Target, a ribonuclease domain-containing protein from Rathayibacter: MPERPTTLLERLDTTGEKFPNIRGGQTYDNRPEEGYMFLPTARSDGSPISYKEYDLYPKVPGQKRGLERLVTGDDGSAYYTSDHYHNFIQIRGEQ

Starting nanobody: QVQLQESGGGSVQAGGSLTLSCAASGYLYFVEYFGWFRQAPGKENEGVAAIDTYDGETTYADSVKGRFTISRDNAKDTVYLRMNSLKPEDTAIYYCASAFGGYEIFGGYNYWGQGTQVTVSS

The predicted pose of the binder on its target:
Amino acid sequence: MPERPTTLLERLDTTGEKFPNIRGGQTYDNRPEEGYMFLPTARSDGSPISYKEYDLYPKVPGQKRGLERLVTGDDGSAYYTSDHYHNFIQIRGEQ
Amino acid sequence: QVQLQESGGGSVQAGGSLTLSCAASGYLYFVEYFGWFRQAPGKENEGVAAIDTYDGETTYADSVKGRFTISRDNAKDTVYLRMNSLKPEDTAIYYCASAFGGYEIFGGYNYWGQGTQVTVSS
């Protein structure tokens, strides 16, 4: 796993802000869908988790938007995908 | 889990216009690009136009720039290709396709329609 997702997560933790001039901060639609990894829907106490998603890189002119995302839960969890939500590596769990 | 269906193909004289439609259904949340592609007899499939579903940015092949326009409706389930100033070399089967992110604007499309024929006579 590259360093950049962790760098963004630390920035969000300390400043509340994403990387400037890069897409992100919108709600991530966590649904059971074939071929996509389904993330937890509830905290350990049963309350629901809402997720946000962030791009890691700016769009390069003449190219499509990349596949890498950081996904953060409002329970403090964080996940990295390099394949457009098919698989995630957990960076950290519920805080 | 995306289905695409093209319509609007037909025969026109050179200099004429056509508008193709692509109806998209299924789970569209993960679709980041729609594209139009074409394949003329004896030729390879080529990208014609693409639209980014996030910001609406469009990209065109040089051969159609200024003549063709890709767009989406407000419901975001129909993609259009308006073709003006048609030439005999635009004769092809036209395909609608959808894709996730990646590097190449006309690469990595994973859902495809069945195609609609456009014939331009001189």

The site is mostly loops. It includes a basic stretch of the target from Lys59 to Arg65, with Arg23 and Arg69 nearby, and an aromatic patch of Tyr28, Tyr36, His84 and Tyr85. Numbering is sequential along each chain, not an antibody scheme. All structures and binding outcomes here are computed, and none has been checked by experiment. Each design is compared with the parent, meaning the best design so far.

We begin in CDR3 with p.Gly101Tyr, at a glycine that only grazes target Lys64 through Leu67 and His84. This design is predicted to bind more weakly and is dropped. It yields no reliable model of the complex, so crowding by the large ring is only a guess.

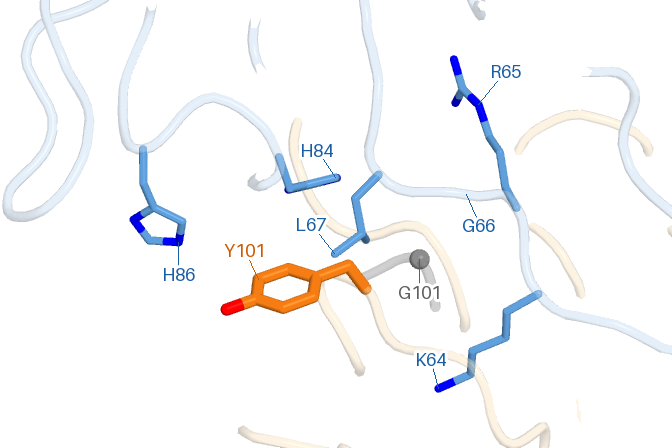
p.Gly101Tyr near target Lys64, Arg65 and His84, with the old side chain gray, the new one orange and target residues blue. Here and below, any dashes link polar atoms that lie close in one sampled model; the text goes by what most predictions agree on, which may be fewer bonds.

The same glycine changes in p.Gly101Leu, paired with p.Gly108Pro at a residue that skims target Lys64. Predicted binding is unchanged, and the parent stays. Leu101 rests against target Leu67, and both new residues hydrogen-bond to Lys64 through their backbones, while binder Gly107 loses its bond to that lysine. Gains and losses may cancel.

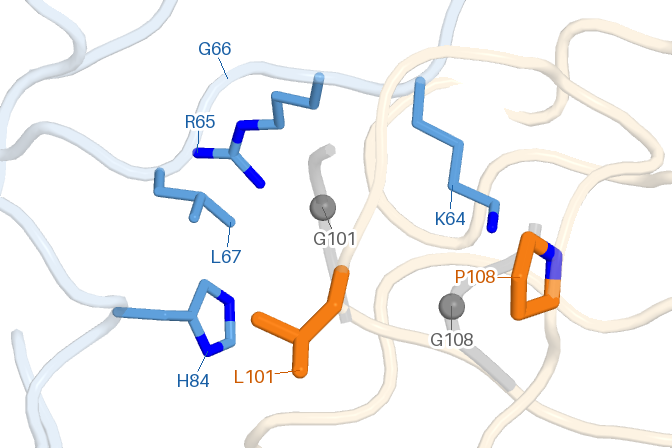
p.Gly101Leu and p.Gly108Pro beside target Lys64 and Leu67.

In CDR1, p.Tyr33Arg replaces a ring that lies against target Lys64 and hydrogen-bonds to the Arg65 backbone. The substitution is predicted to be severely damaging and is discarded. No trustworthy pose emerges, but repulsion from those two basic residues is a plausible cause.

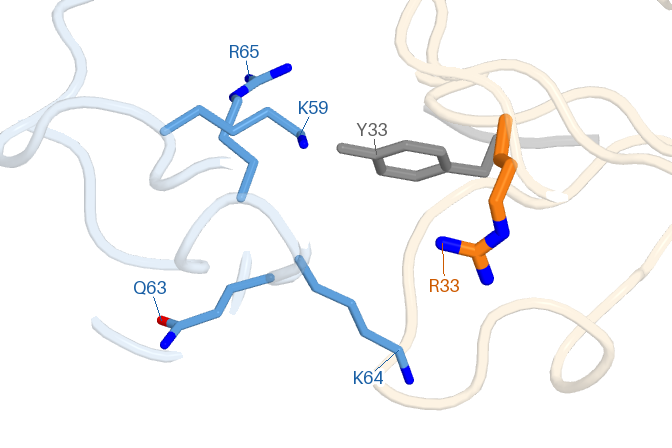
p.Tyr33Arg with target Lys64 and Arg65.

Over in CDR2, p.Asp55Tyr changes an aspartate that forms a salt bridge with target Arg23. The result is expected to be a weaker binder and is not kept. Its placement on the target is uncertain, so either lost charge or added bulk could be responsible.

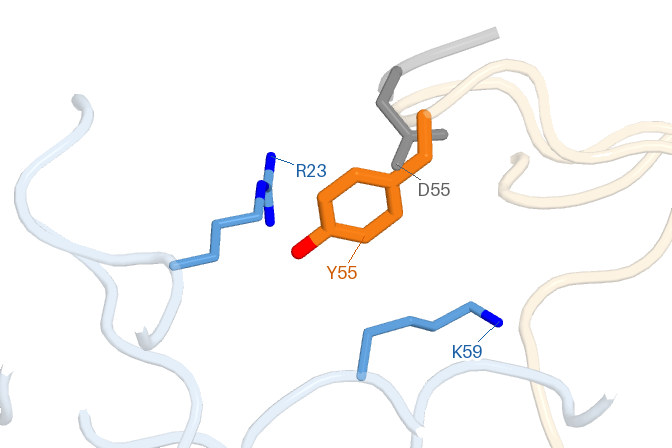
p.Asp55Tyr near target Arg23 and Lys59.

With p.Phe30Tyr, a hydroxyl is added to the CDR1 ring nestled among target Tyr28, Tyr36, His84 and Tyr85. Predicted binding is improved, making this the parent. Tyr30 keeps all four neighbors and gains a hydrogen bond to Tyr28. That bond may explain the benefit, although binder Tyr27 and Tyr29 lose hydrogen bonds to target Asp29 and Glu53, respectively.

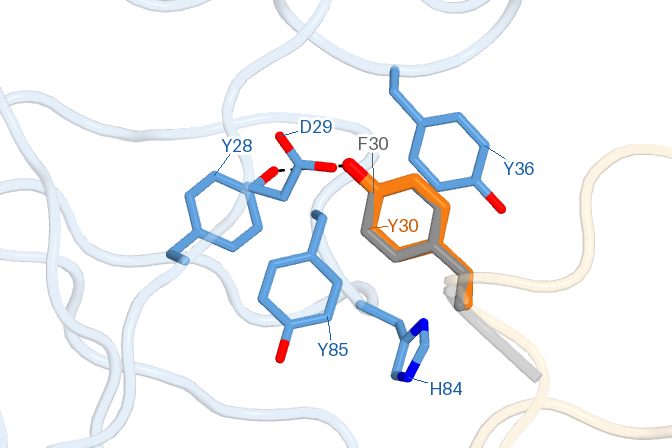
p.Phe30Tyr among target Tyr28, Tyr36, His84 and Tyr85.

Next come p.Glu32Thr and p.Tyr54Gln together. Binder Glu32 forms salt bridges with target Arg65 and Arg69 and a hydrogen bond with His84, while binder Tyr54 leans on target Arg23. The pair is predicted to bind much more weakly and is abandoned. There is no dependable structure to inspect. I suspect the loss of the well-connected carboxylate, but the two effects cannot be separated.

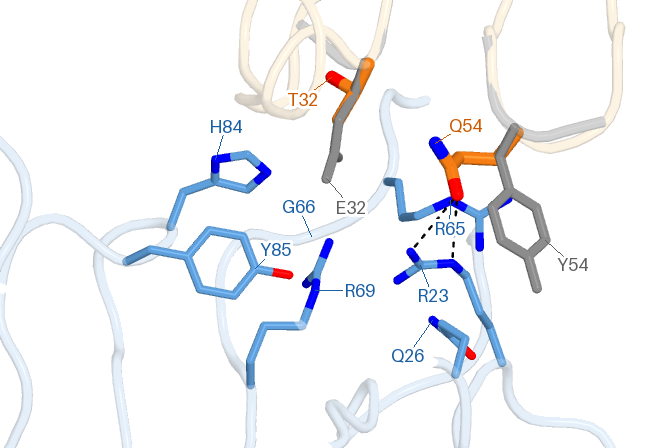
p.Glu32Thr and p.Tyr54Gln with target Arg23, Arg65, Arg69 and His84.

The CDR3 substitution p.Tyr103Arg alters a residue whose backbone hydrogen-bonds to that of target Lys64. It is predicted to be tolerated, without displacing the parent. Arg103 makes the same bond, which requires no particular side chain. Binder Tyr27 and Tyr29 also recover their lost hydrogen bonds, to no evident benefit.

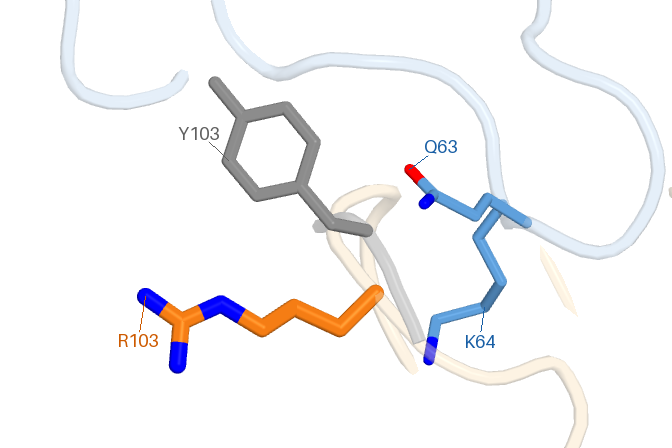
p.Tyr103Arg beside target Gln63 and Lys64.

Another design combines p.Glu32Gln, at the glutamate bridging target Arg65 and Arg69, with p.Tyr103Thr, at the backbone contact to target Lys64. Predicted binding is sharply reduced, so neither is retained. The complex cannot be modelled with confidence. Glutamine has nearly the shape of glutamate without the charge, and position 103 has already accepted arginine, which points to the lost salt bridges without clearing Thr103.

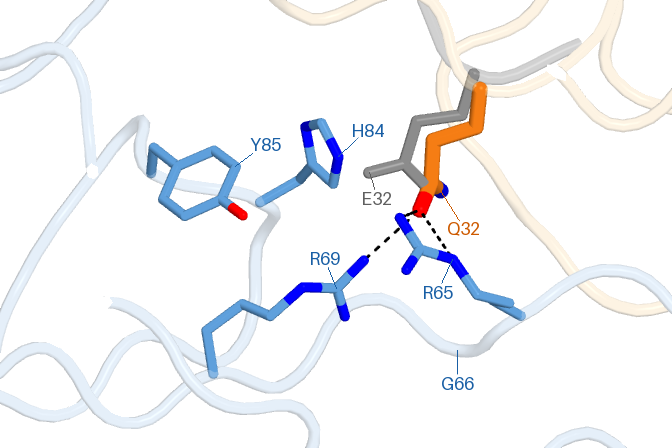
p.Glu32Gln with target Arg65, Arg69 and His84.

Now p.Tyr33Leu is paired with p.Tyr103Arg. In the parent, Tyr33 contacts target Lys64 and Arg65, and Tyr103 bonds to the Lys64 backbone. This design is predicted to bind about as well, and the parent stands. Leu33 still touches Lys64, Arg103 hardly does, and binder Asp52 and Asp55 lose their salt bridges to target Arg23. Position 33 apparently does not need a ring.

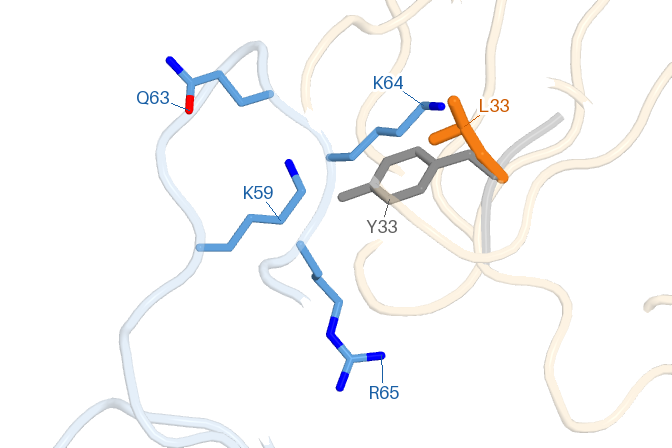
p.Tyr33Leu next to target Lys64 and Arg65.

In the following design, p.Asp52Thr removes a CDR2 carboxylate paired with target Arg23 and Lys59, and p.Tyr103Phe trims the residue backbone-bonded to target Lys64. Predicted binding holds level, and both are set aside. Thr52 only brushes Lys59, while Phe103 keeps the backbone bond. New contacts, including binder Tyr54 against target Arg65, may offset the missing salt bridges.

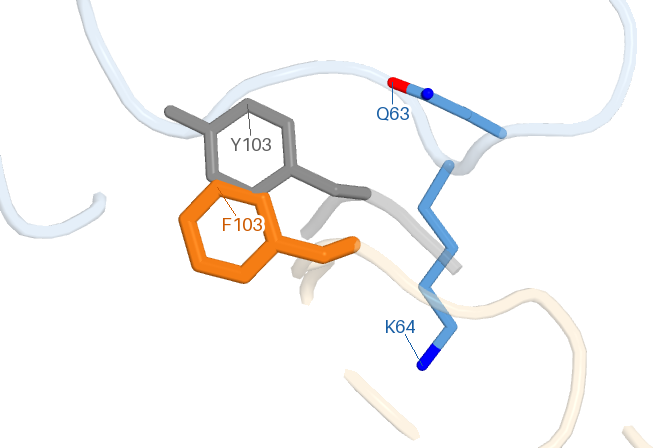
p.Tyr103Phe beside target Gln63 and Lys64.

Back in CDR1, p.Tyr33Asp replaces the ring contacting target Lys64 and Arg65. This design is predicted to bind more tightly and becomes the parent. Asp33 sits against Lys64, with no salt bridge between them in this model, and binder Asp55 gains one with target Lys59. General attraction to the basic loop would fit the whole series at position 33, where arginine is unfavorable, leucine acceptable and aspartate favorable.

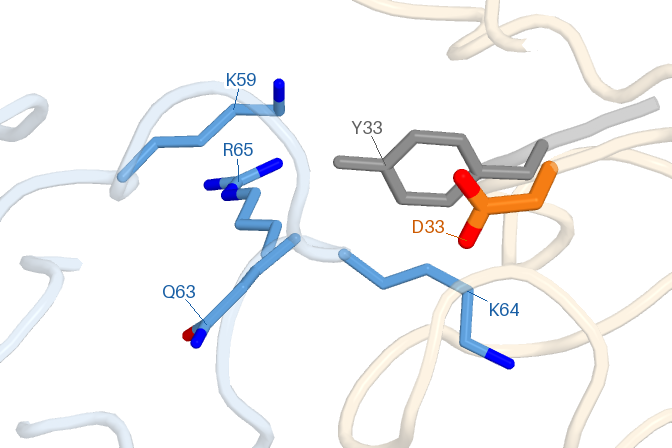
p.Tyr33Asp facing target Lys64 and Arg65.

On this parent, p.Tyr103Arg changes a tyrosine in only glancing contact with target Lys64 and Leu67. Predicted binding is unchanged, so the tyrosine remains. Arg103 restores the backbone bond to Lys64, perhaps balanced by binder Ile105 losing contact with target Gly62 and binder Tyr27 losing a hydrogen bond to target Asp29.

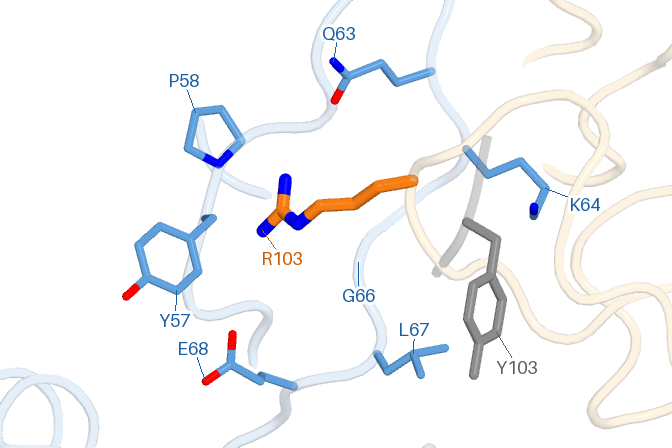
p.Tyr103Arg with target Lys64, Gly66 and Leu67.

Two residues along, p.Ile105Gln swaps out a side chain lying against target Gly62 and Gln63. It is predicted to be damaging and goes no further. Gln105 makes only faint contact with Gly62, and binder Glu104 loses its backbone bond to target Lys64. The branched hydrophobic side chain probably helps seat CDR3 on this loop.

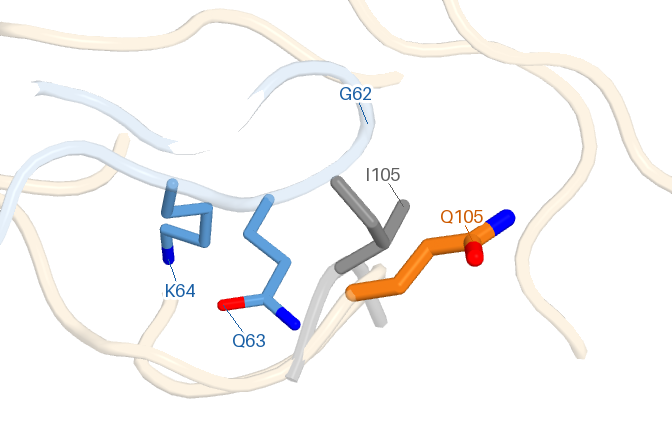
p.Ile105Gln by target Gly62, Gln63 and Lys64.

Then p.Phe100Thr and p.Gly101Asp are made together. Binder Phe100 rests on target His84 and His86, with a backbone hydrogen bond to His84, while Gly101 skims target Lys64, Arg65 and Leu67. The design is expected to be a stronger binder and takes over as parent. Thr100 keeps the backbone bond, Asp101 hydrogen-bonds to His86, and binder Asp33 now forms a salt bridge with Lys64. Extra negative charge plausibly suits this surface, but neither substitution can be credited alone.

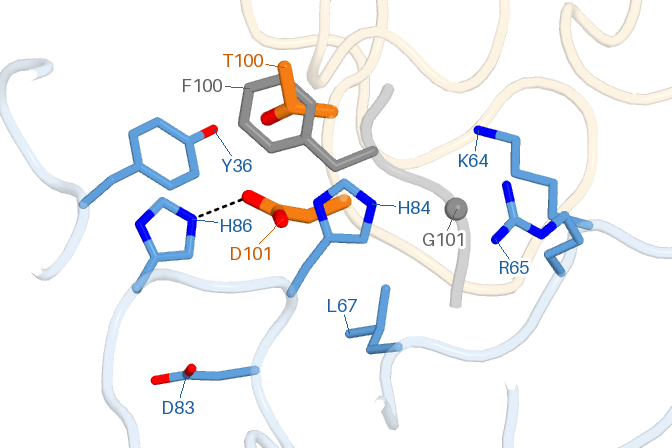
p.Phe100Thr and p.Gly101Asp with target Lys64, His84 and His86.

In this background, p.Tyr103Arg replaces a ring that now lies on target Gly66 and Leu67. It is predicted to be tolerated but is not adopted. Arg103 retains the Leu67 contact, while binder Gly107 loses its bond to target Lys64. The side chain at 103 seems to matter little, even when positively charged.

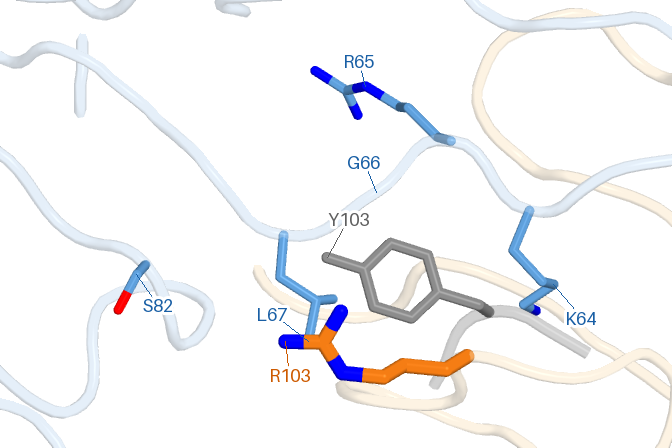
p.Tyr103Arg near target Gly66 and Leu67.

The reversion p.Tyr30Phe removes the hydroxyl bonded to target Tyr28 from the ring in the aromatic patch. Predicted binding is about the same, and Tyr30 stays. Phe30 still contacts target Tyr36, His84 and Tyr85, but leaves Tyr28 and Glu33. The hydroxyl's earlier advantage thus appears to depend on the background, for reasons the contacts do not reveal.

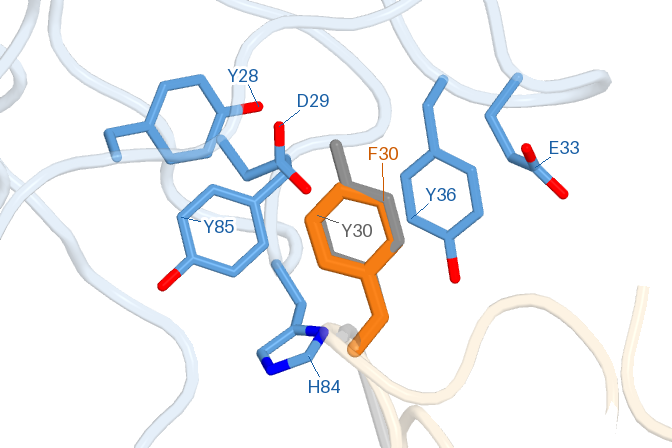
p.Tyr30Phe among target Tyr28, Tyr36, His84 and Tyr85.

Both p.Glu104Ser and p.Gly107Thr affect CDR3 residues that hydrogen-bond to target Lys64 through their backbones. Together they are predicted to bind neither more tightly nor more weakly, leaving the parent in place. Thr107 preserves its bond, whereas Ser104 scarcely reaches the lysine. With several binder residues around Lys64, one such bond may be dispensable.

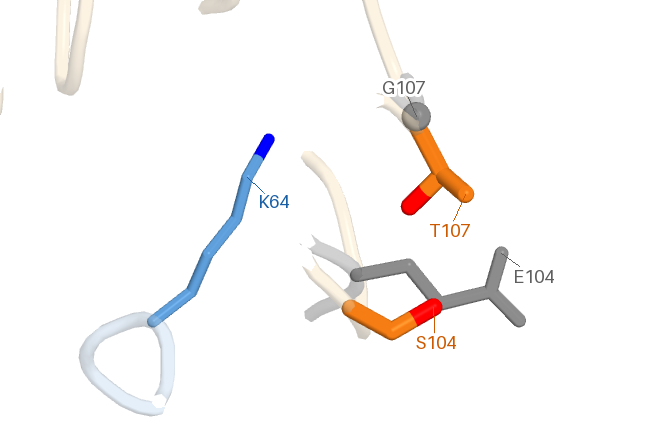
p.Glu104Ser and p.Gly107Thr around target Lys64.

In CDR2, p.Asp55Asn neutralizes an aspartate now salt-bridged to target Lys59. Predicted binding is unchanged, and the aspartate is kept. Asn55 has little contact with Lys59, which has other acidic partners in binder Asp52 and Glu57. This hints that the earlier tyrosine's problem is bulk rather than lost charge, although the parents differ.

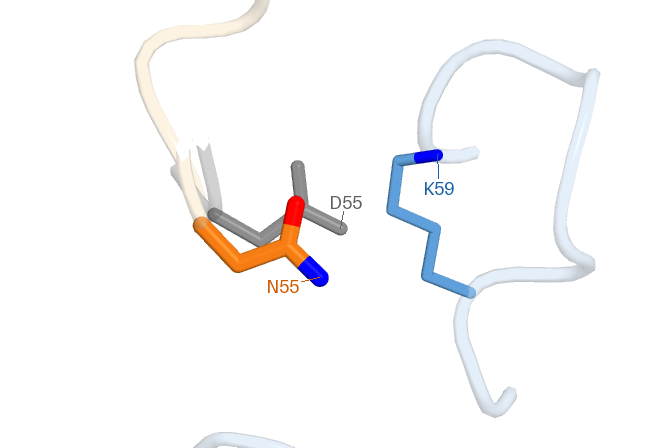
p.Asp55Asn beside target Lys59.

The best design overall carries p.Phe30Tyr, p.Tyr33Asp, p.Phe100Thr and p.Gly101Asp. It is predicted to bind much more tightly than the starting nanobody, with moderate confidence in the modelled interface.

Its sequence: QVQLQESGGGSVQAGGSLTLSCAASGYLYYVEDFGWFRQAPGKENEGVAAIDTYDGETTYADSVKGRFTISRDNAKDTVYLRMNSLKPEDTAIYYCASATDGYEIFGGYNYWGQGTQVTVSS

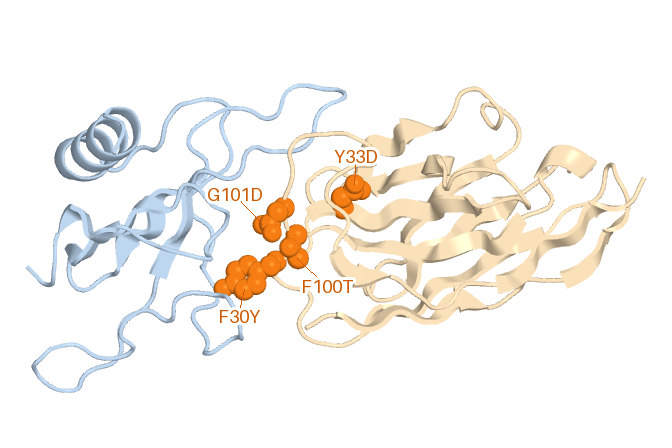
The final complex, with the target pale blue, the binder pale orange and side chains that differ from the start as orange spheres.

For this target, the predictions favor a binder that meets the basic loop with carboxylates and the aromatic patch with a ring. On the binder, that means Glu32 reaching target Arg65, Arg69 and His84, and Asp33 facing target Lys64. Position 30 suits tyrosine, though phenylalanine also serves in the final background. Binder Tyr27 and Tyr29 extend the interface around target Asp29, but their importance is untested.

In CDR3, the models favor hydrophobic Ile105 against target Gly62 and Gln63, and the Thr100 and Asp101 pair by target His84 and His86. Positions 103, 104 and 107 touch the target largely through their backbones or accept other side chains, so they look more forgiving. The acidic CDR2 residues around target Lys59 seem able to spare one charge.

The predictions argue against a positive charge at binder position 33, a bulky tyrosine at 55 or 101, and polar glutamine at 105. Removing the charge at 32 also looks risky, although that inference rests on designs with two substitutions each.